Nanobody variants against a Streptomyces zinc finger DksA/TraR C4-type domain-containing protein

The target was the zinc finger DksA/TraR C4-type domain-containing protein from Streptomyces, or possibly one domain of it: MAGLAPNELDALRENLEEQRRFRIEQLREFGEPSPARAVRLREQRSAGQQEVHLRLAATARMVLADVEAALERMDRGRYGNCHRCARPIPLDRLEIVPQARYCVRCHQAREAER

Starting nanobody (numbered sequentially, not by an antibody scheme): EVQVVESGGGLVQPGGSLRLSCAASGFTSSIPDYIIAWYRQAPGNQHERVAIIIFYTITFYRDSVKGRFTISRDNAKNTGYLQMNSLKSEDTAVYYCATTNLLGFSASGEFDYWGQGTQVTVSS

A model of the two together, with the target as the first chain:
């Protein structure tokens, strides 16, 4: 276990649940629209606006998947350790990125491998 | 482009109060990220996170300011606030507001936009 107190876990769960709600709303606004809606949006938006909306949707899908996986880890009592080095992820990182799988060092190492 | 401007710093006696403001503008999406953080740096020290507000209601505080400082935001004005009460000499620092757009908030946890800072000085 990551050494998280029950009140810390509760706050992190609340953060994850709010993150989930926020990302679902982003996908409703910027996600893959119906064909008719897609035509209307293309007629209303500049190329730059459309590019921003596509990036927002892609980010929201990625984050939402990670948030749901993190909630599942919490339900199973497996939340808070880095998936690469097994050490506890610092609380101050989890407060900002509660869906994180990796500590900062291991996250940076994985980014460098891409 | 997002811009961040802090205000409200100044000179205050121990036990006094100040309210810092953080005005953010230039978001490019209709649903911008709603995260505002306050950091501070005293001479010879590293930056340290003082308070953060996420999604309008989720707040975290550095232990040394808990119960004395309150972070909040005004959704209509896109402005964050740091109410600092019971100020101590240890609170003397330059205070910085930080925020991010959605693309910068994802996996790294780093903030993309920082203000220039506002000086807070607590002395007799």

All structures and binding outcomes below were computed, and none was measured.

With p.Ile54Leu in CDR2, the nanobody was predicted to hold the target more weakly than the starting design did. Binder Ile54 had only grazed target Asn15 and Glu95, and the mutant could not be placed reliably on the target. Leucine is the same size as isoleucine but branches farther from the backbone. Such light contacts did not explain the loss, and the starting design was kept.

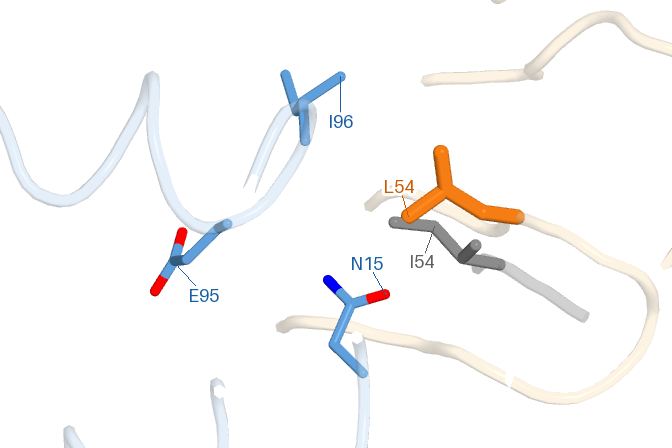
The p.Ile54Leu site, with the old side chain in gray, the new one in orange and target Asn15, Glu95 and Ile96 in blue. Each close-up shows one of several predicted models, with close polar atoms joined by dashes; only those that persist from model to model count as bonds in the text.

According to the prediction, the CDR3 mutant p.Ala107Pro bound about as well as the starting design. Like alanine, proline made a backbone hydrogen bond to target Arg93, and it also rested against target His107. The loop appeared to tolerate the rigid ring without profiting from it, and the replacement was not kept.

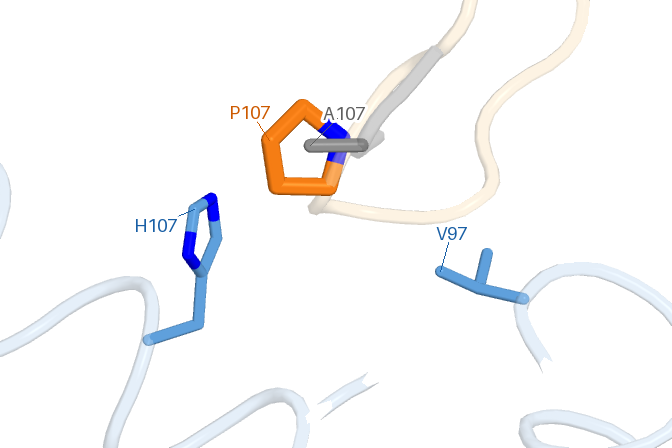
The p.Ala107Pro replacement beside target Val97 and His107.

The computed effect of p.Ser108Met on binding was neutral. The backbone hydrogen bond from this CDR3 position to target Arg93 persisted, while the longer side chain reached target Val104, His107 and Gln108. The cost of ordering a flexible methionine may have offset the added packing. Serine was retained.

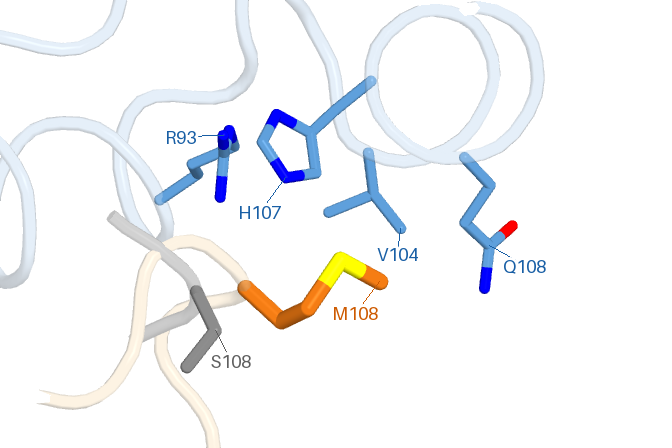
The p.Ser108Met replacement with target Arg93, Val104, His107 and Gln108.

The modelled affinity of the p.Phe60Arg mutant was lower than that of the starting design. In CDR2, Phe60 had lain against target Ala11 and Glu95, whereas arginine gave no dependable model of the complex. Although arginine can pair with glutamate, the result suggested that an aromatic ring suited this surface better than a flexible, charged chain. The mutant was set aside.

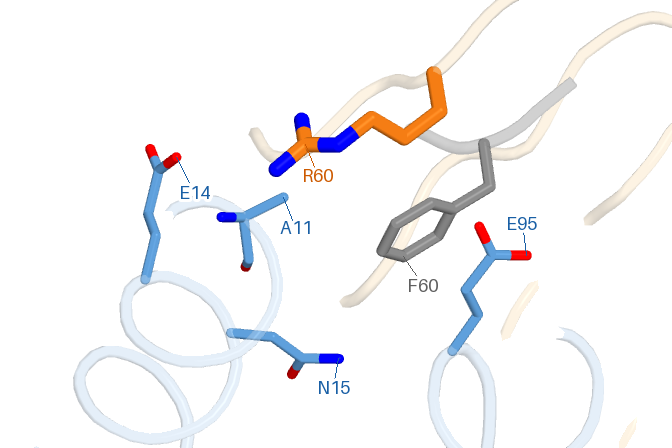
The p.Phe60Arg replacement near target Ala11, Glu14, Asn15 and Glu95.

Once the binder acquired p.Ile58Thr, the complex was expected to be less stable. Ile58 of CDR2 had sat against Glu14, Asn15 and Glu18 on a target helix, and the mutant's binding mode was uncertain. Threonine is similarly branched but smaller and more polar, so it probably covered the nonpolar portions of those residues less well. Isoleucine stayed.

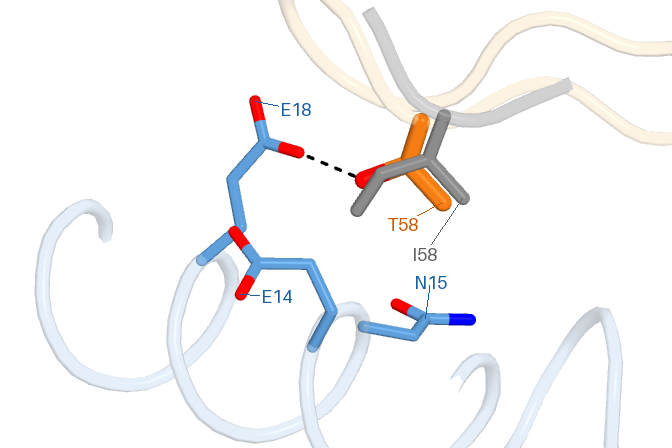
The p.Ile58Thr replacement beside target Glu14, Asn15 and Glu18.

With p.Ile52Phe, the target was predicted to be held far more weakly. Ile52 in CDR2 had made a hydrophobic contact with target Ile96, and no trustworthy arrangement emerged for the mutant. Because phenylalanine is also hydrophobic, its bulk and flat shape were the likelier problem. The starting design remained the best design so far.

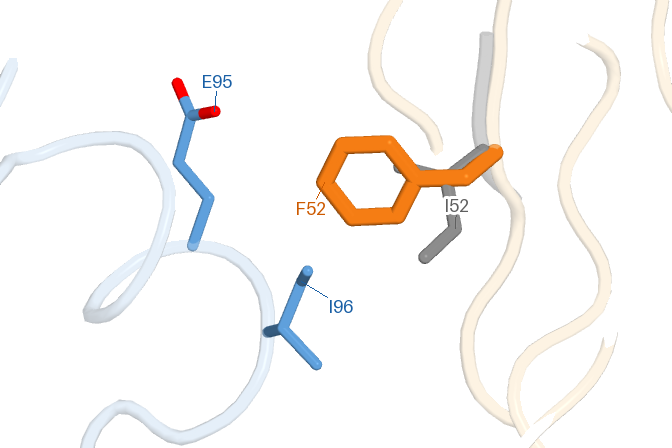
The p.Ile52Phe replacement with target Glu95 and Ile96.

According to the prediction, the p.Ala107Tyr mutant bound far better than the starting design. Alanine at this CDR3 position had offered just a backbone hydrogen bond to target Arg93. Tyrosine preserved that bond, nestled against target Met62, Val63, Asp66, Val97 and Gln99, and formed a hydrogen bond with Asp66. Its ring plausibly filled a partly hydrophobic site beyond alanine's reach, with the hydroxyl suited to the acidic residue there. This mutant became the best design so far.

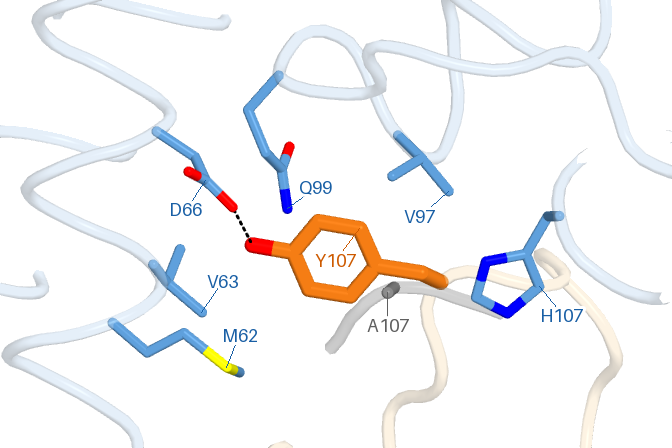
The p.Ala107Tyr replacement among target Met62, Val63, Asp66, Val97, Gln99 and His107.

The computed affinity of the p.Tyr107Val mutant was far lower than that of the best design so far. Tyrosine had spanned the target from Val63 and Asp66 to Val97 and Gln99, but with valine the binder could not be positioned with confidence. Valine is short and has no hydroxyl, so hydrophobic character alone was apparently insufficient. Tyrosine was kept.

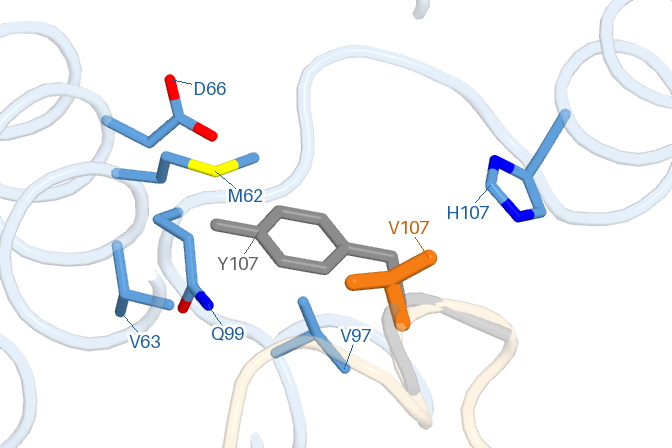
The p.Tyr107Val replacement among target Met62, Val63, Asp66, Val97, Gln99 and His107.

When the binder acquired p.Leu102Gln, the modelled complex was about as stable as before. Leu102 in CDR3 had leaned on target Phe22, whereas glutamine merely brushed target Leu56. Giving up that hydrophobic contact made little difference, suggesting that this side chain carried little of the interface. Leucine was retained.

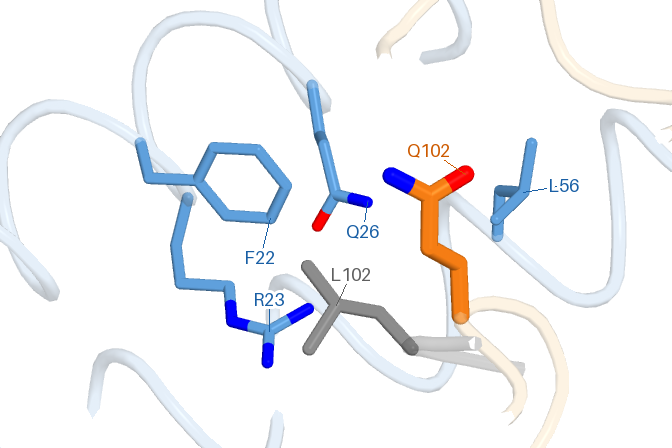
The p.Leu102Gln replacement near target Phe22, Arg23, Gln26 and Leu56.

The predicted effect of p.Phe60Tyr on binding was favorable. Phenylalanine at this CDR2 position had touched target Ala11 and Glu95. Tyrosine stayed against Glu95 and exchanged the Ala11 contact for a hydrogen bond to target Asn15. Unlike arginine, it supplied a polar group while preserving the aromatic ring, which may explain their opposite outcomes. It was carried forward alongside binder Tyr107.

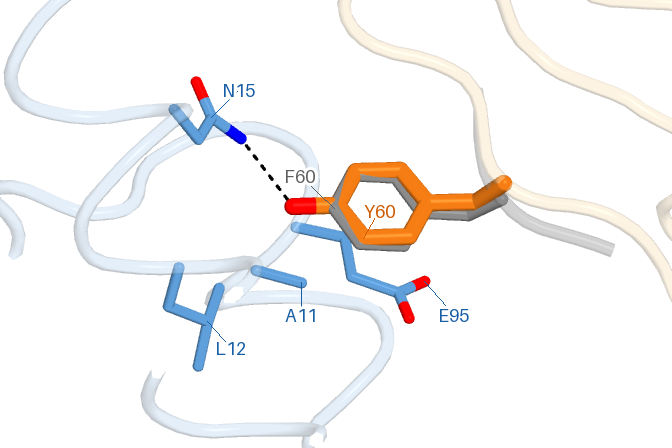
The p.Phe60Tyr replacement with target Ala11, Leu12, Asn15 and Glu95.

With p.Asp33Gly in CDR1, the target was expected to be held about equally tightly. Binder Asp33 had formed a salt bridge with target Arg23 in the starting design, but in the best design so far it lay against target Phe22. Glycine made no persistent contact, so the aspartate seemed dispensable in this setting. The replacement was not adopted.

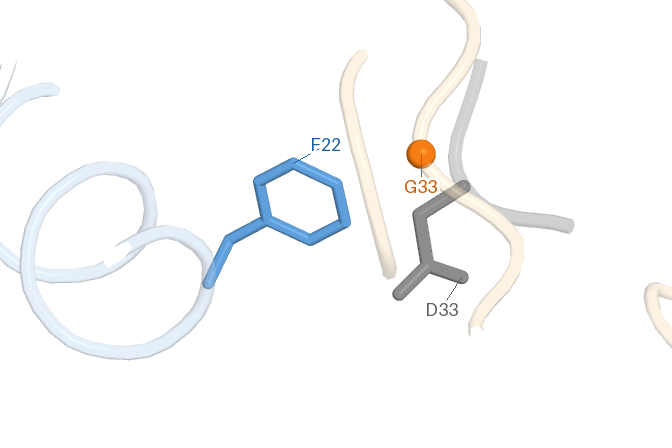
The p.Asp33Gly replacement beside target Phe22.

According to the prediction, the p.Ser108Lys mutant bound far worse than the best design so far. Binder Ser108 had made a backbone hydrogen bond to target Arg93, and the mutant yielded no reliable complex. Since the similarly long methionine had been tolerated, albeit before tyrosine occupied the adjacent position, positive charge near Arg93 was a more plausible cause than length. Serine stayed.

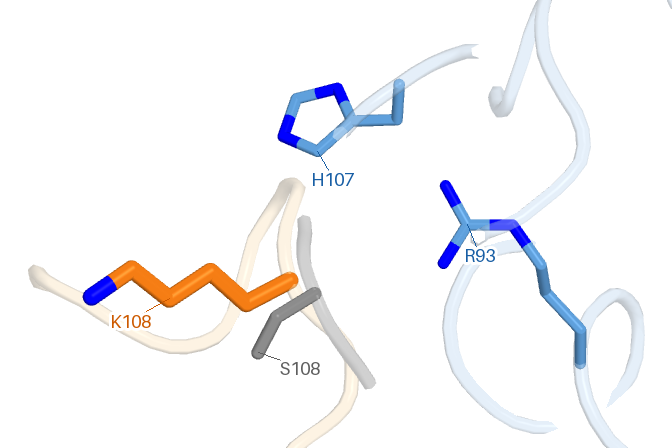
The p.Ser108Lys replacement near target Arg93 and His107.

The modelled affinity of p.Ile54Leu, now made in a binder carrying Tyr60 and Tyr107, was higher than that of the best design so far. Leucine skimmed target Asn15, Glu95 and Ile96, as isoleucine had, and also Glu18. Elsewhere, binder Tyr56 gained packing and a backbone hydrogen bond with target Glu18, and binder Ser30 gained a hydrogen bond to target Glu29. The benefit may therefore have been indirect, arising from how the loops settled. As the same replacement had been unfavorable in the starting design, its value appeared to depend on the surrounding sequence. Leu54 was carried forward.

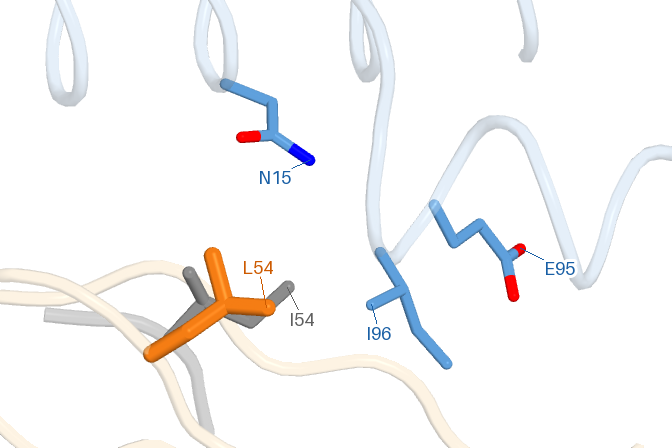
The p.Ile54Leu replacement with target Asn15, Glu95 and Ile96.

Once the binder acquired p.Ile58Leu, the complex was predicted to be far less stable. Isoleucine had covered target Glu14, Asn15 and Glu18, but leucine retained only Asn15. Its CDR2 neighbors Tyr56 and Thr57 also lost hydrogen bonds to target Glu18. Together with the threonine result, this suggested that the position needed both the hydrophobic bulk and the branching of isoleucine, which was kept.

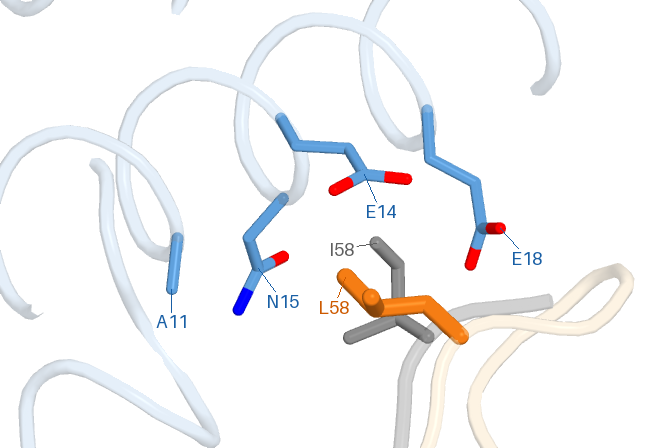
The p.Ile58Leu replacement beside target Ala11, Glu14, Asn15 and Glu18.

The computed effect of p.Gly109Leu on binding was strongly detrimental. Gly109 in CDR3 had lightly touched target Arg93, Ile96 and Val97. Leucine pressed against Ile96, but binder Phe111 lost its own contact there, and binder Ser30 and Ile31 parted from target Glu29 and Gln26, respectively. A new backbone hydrogen bond from binder Ile58 to target Glu18 and a contact between binder Tyr107 and target His107 did not compensate. The added bulk probably displaced Phe111 and shifted the binder. Glycine was retained.

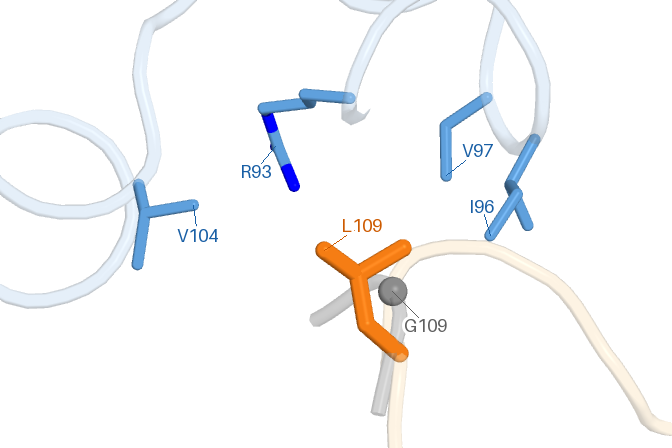
The p.Gly109Leu replacement with target Arg93, Ile96, Val97 and Val104.

With p.Ile31Ser in CDR1, the target was predicted to be held more weakly. Isoleucine had rested on target Phe22, Glu25 and Gln26, whereas serine found no lasting partner. Binder Ser30 lost its hydrogen bond to target Glu29, and binder Tyr56 its packing against target Glu18 and Arg21. Binder Pro32 and Asp33 now met target Phe22, and Asp33 formed a salt bridge with target Arg23, but these apparently could not substitute for the larger hydrophobic side chain. The mutant was set aside.

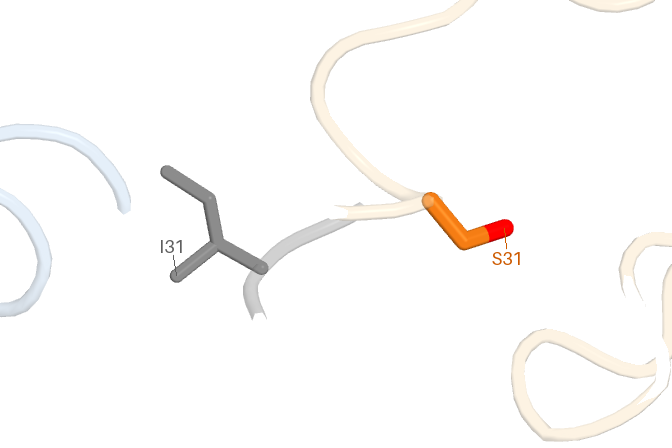
The p.Ile31Ser replacement, with the old binder laid onto the new pose and no target residue close enough to be drawn.

According to the prediction, the p.Tyr107Ala mutant bound worse than the best design so far. Tyrosine's packing against target Val63, Val97 and Gln99 and its hydrogen bonds to Asp66 and Arg93 gave way to faint contacts with Arg93 and His107. Binder Leu103 also left target Phe22 and Gln26 for Thr59, suggesting that tyrosine helped to position more of CDR3. The reversion was not kept.

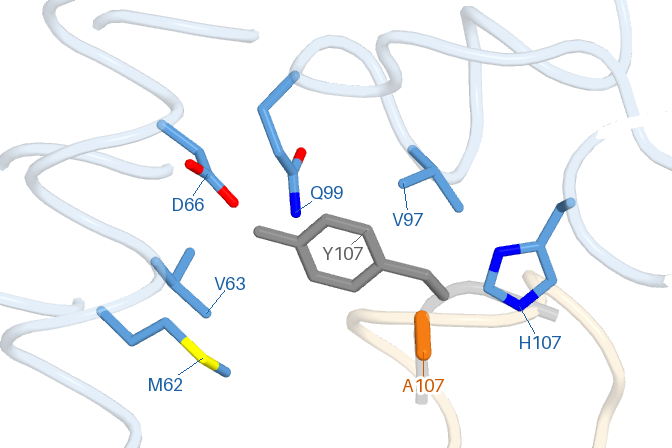
The p.Tyr107Ala replacement among target Met62, Val63, Asp66, Val97, Gln99 and His107.

The expected affinity of the p.Tyr107Asp mutant was lower than that of the best design so far. Aspartate kept the backbone hydrogen bond to target Arg93 and touched target His107, but it lacked the ring's packing and brought a negative charge near target Asp66, probably causing repulsion. Binder Asp33 gained a contact with target Phe22, while binder Ser30, Phe55 and Leu102 lost interactions with target Glu29, Glu18 and Arg23, respectively. Tyrosine again stayed.

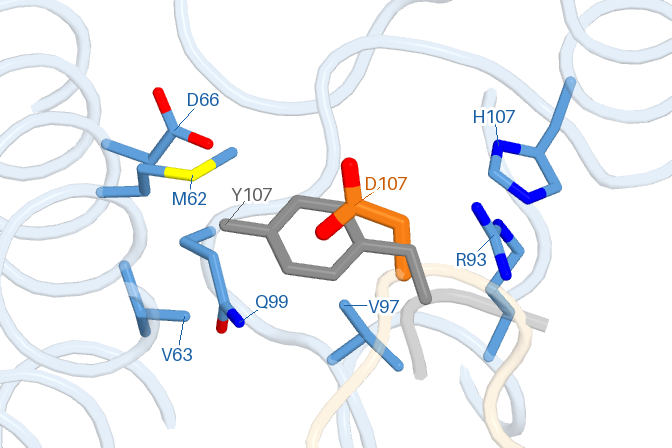
The p.Tyr107Asp replacement among target Met62, Val63, Asp66, Arg93, Val97, Gln99 and His107.

When the binder acquired p.Thr57Tyr, the computed complex was about as stable as before. Thr57 in CDR2 had made backbone and side-chain hydrogen bonds to target Glu18, which tyrosine only grazed. Binder Tyr56 also lost its hold on Glu18, and binder Ile31 its contact with target Gln26. The contacts did not explain why these losses were tolerated. Threonine was retained.

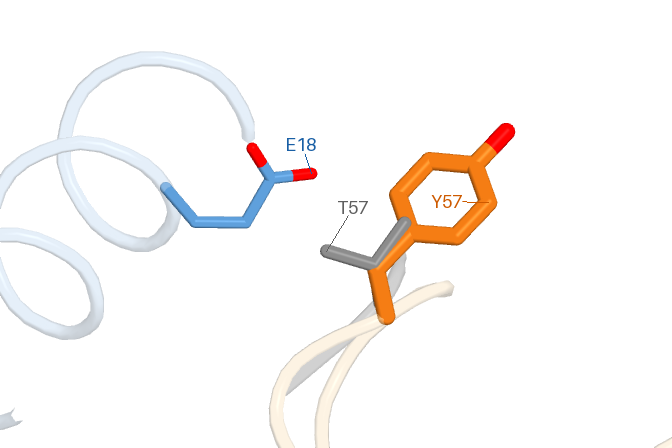
The p.Thr57Tyr replacement beside target Glu18.

The best design overall carried p.Ile54Leu + p.Phe60Tyr + p.Ala107Tyr, had a confidently modelled interface and was predicted to bind far better than the starting nanobody: EVQVVESGGGLVQPGGSLRLSCAASGFTSSIPDYIIAWYRQAPGNQHERVAIILFYTITYYRDSVKGRFTISRDNAKNTGYLQMNSLKSEDTAVYYCATTNLLGFSYSGEFDYWGQGTQVTVSS

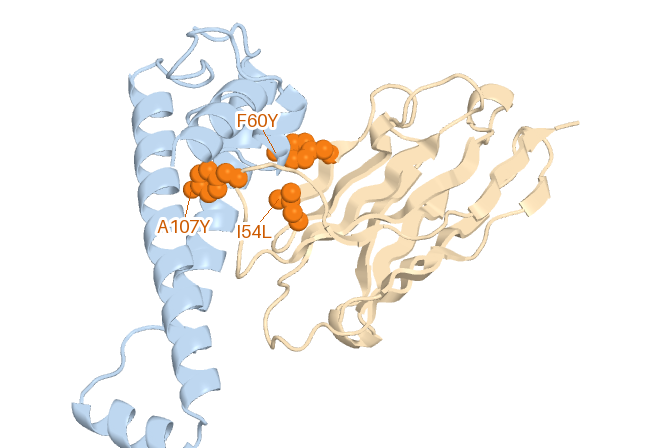
The whole final complex, with the target in pale blue, the binder in pale orange and side chains that differ from the start as orange spheres.

The predictions favored, above all, tyrosine at binder position 107, where it lay against target Val63, Val97 and Gln99 and hydrogen-bonded to Asp66. In CDR2 they favored Ile52 against target Ile96, Ile58 along target Glu14, Asn15 and Glu18, and Tyr60, which combined an aromatic ring with a hydrogen bond to target Asn15. Binder Leu54 was preferred once both tyrosines were present. In CDR1, hydrophobic Ile31 was preferred over serine beside target Phe22. The modelled interface also included binder Phe55, Tyr56 and Leu103 around target Phe22, binder Phe111 on target Ile96, and a salt bridge from framework Arg49 to target Glu95, although none of these positions was varied.

Binder positions 33, 57 and 102 tolerated the replacements tried, and position 108 accepted methionine, so gaining or losing a contact did not by itself decide an outcome. The predictions argued against extra bulk at binder positions 52 and 109, positive charge at 60 and 108, small or acidic residues at 107, and even conservative departures from isoleucine at 58.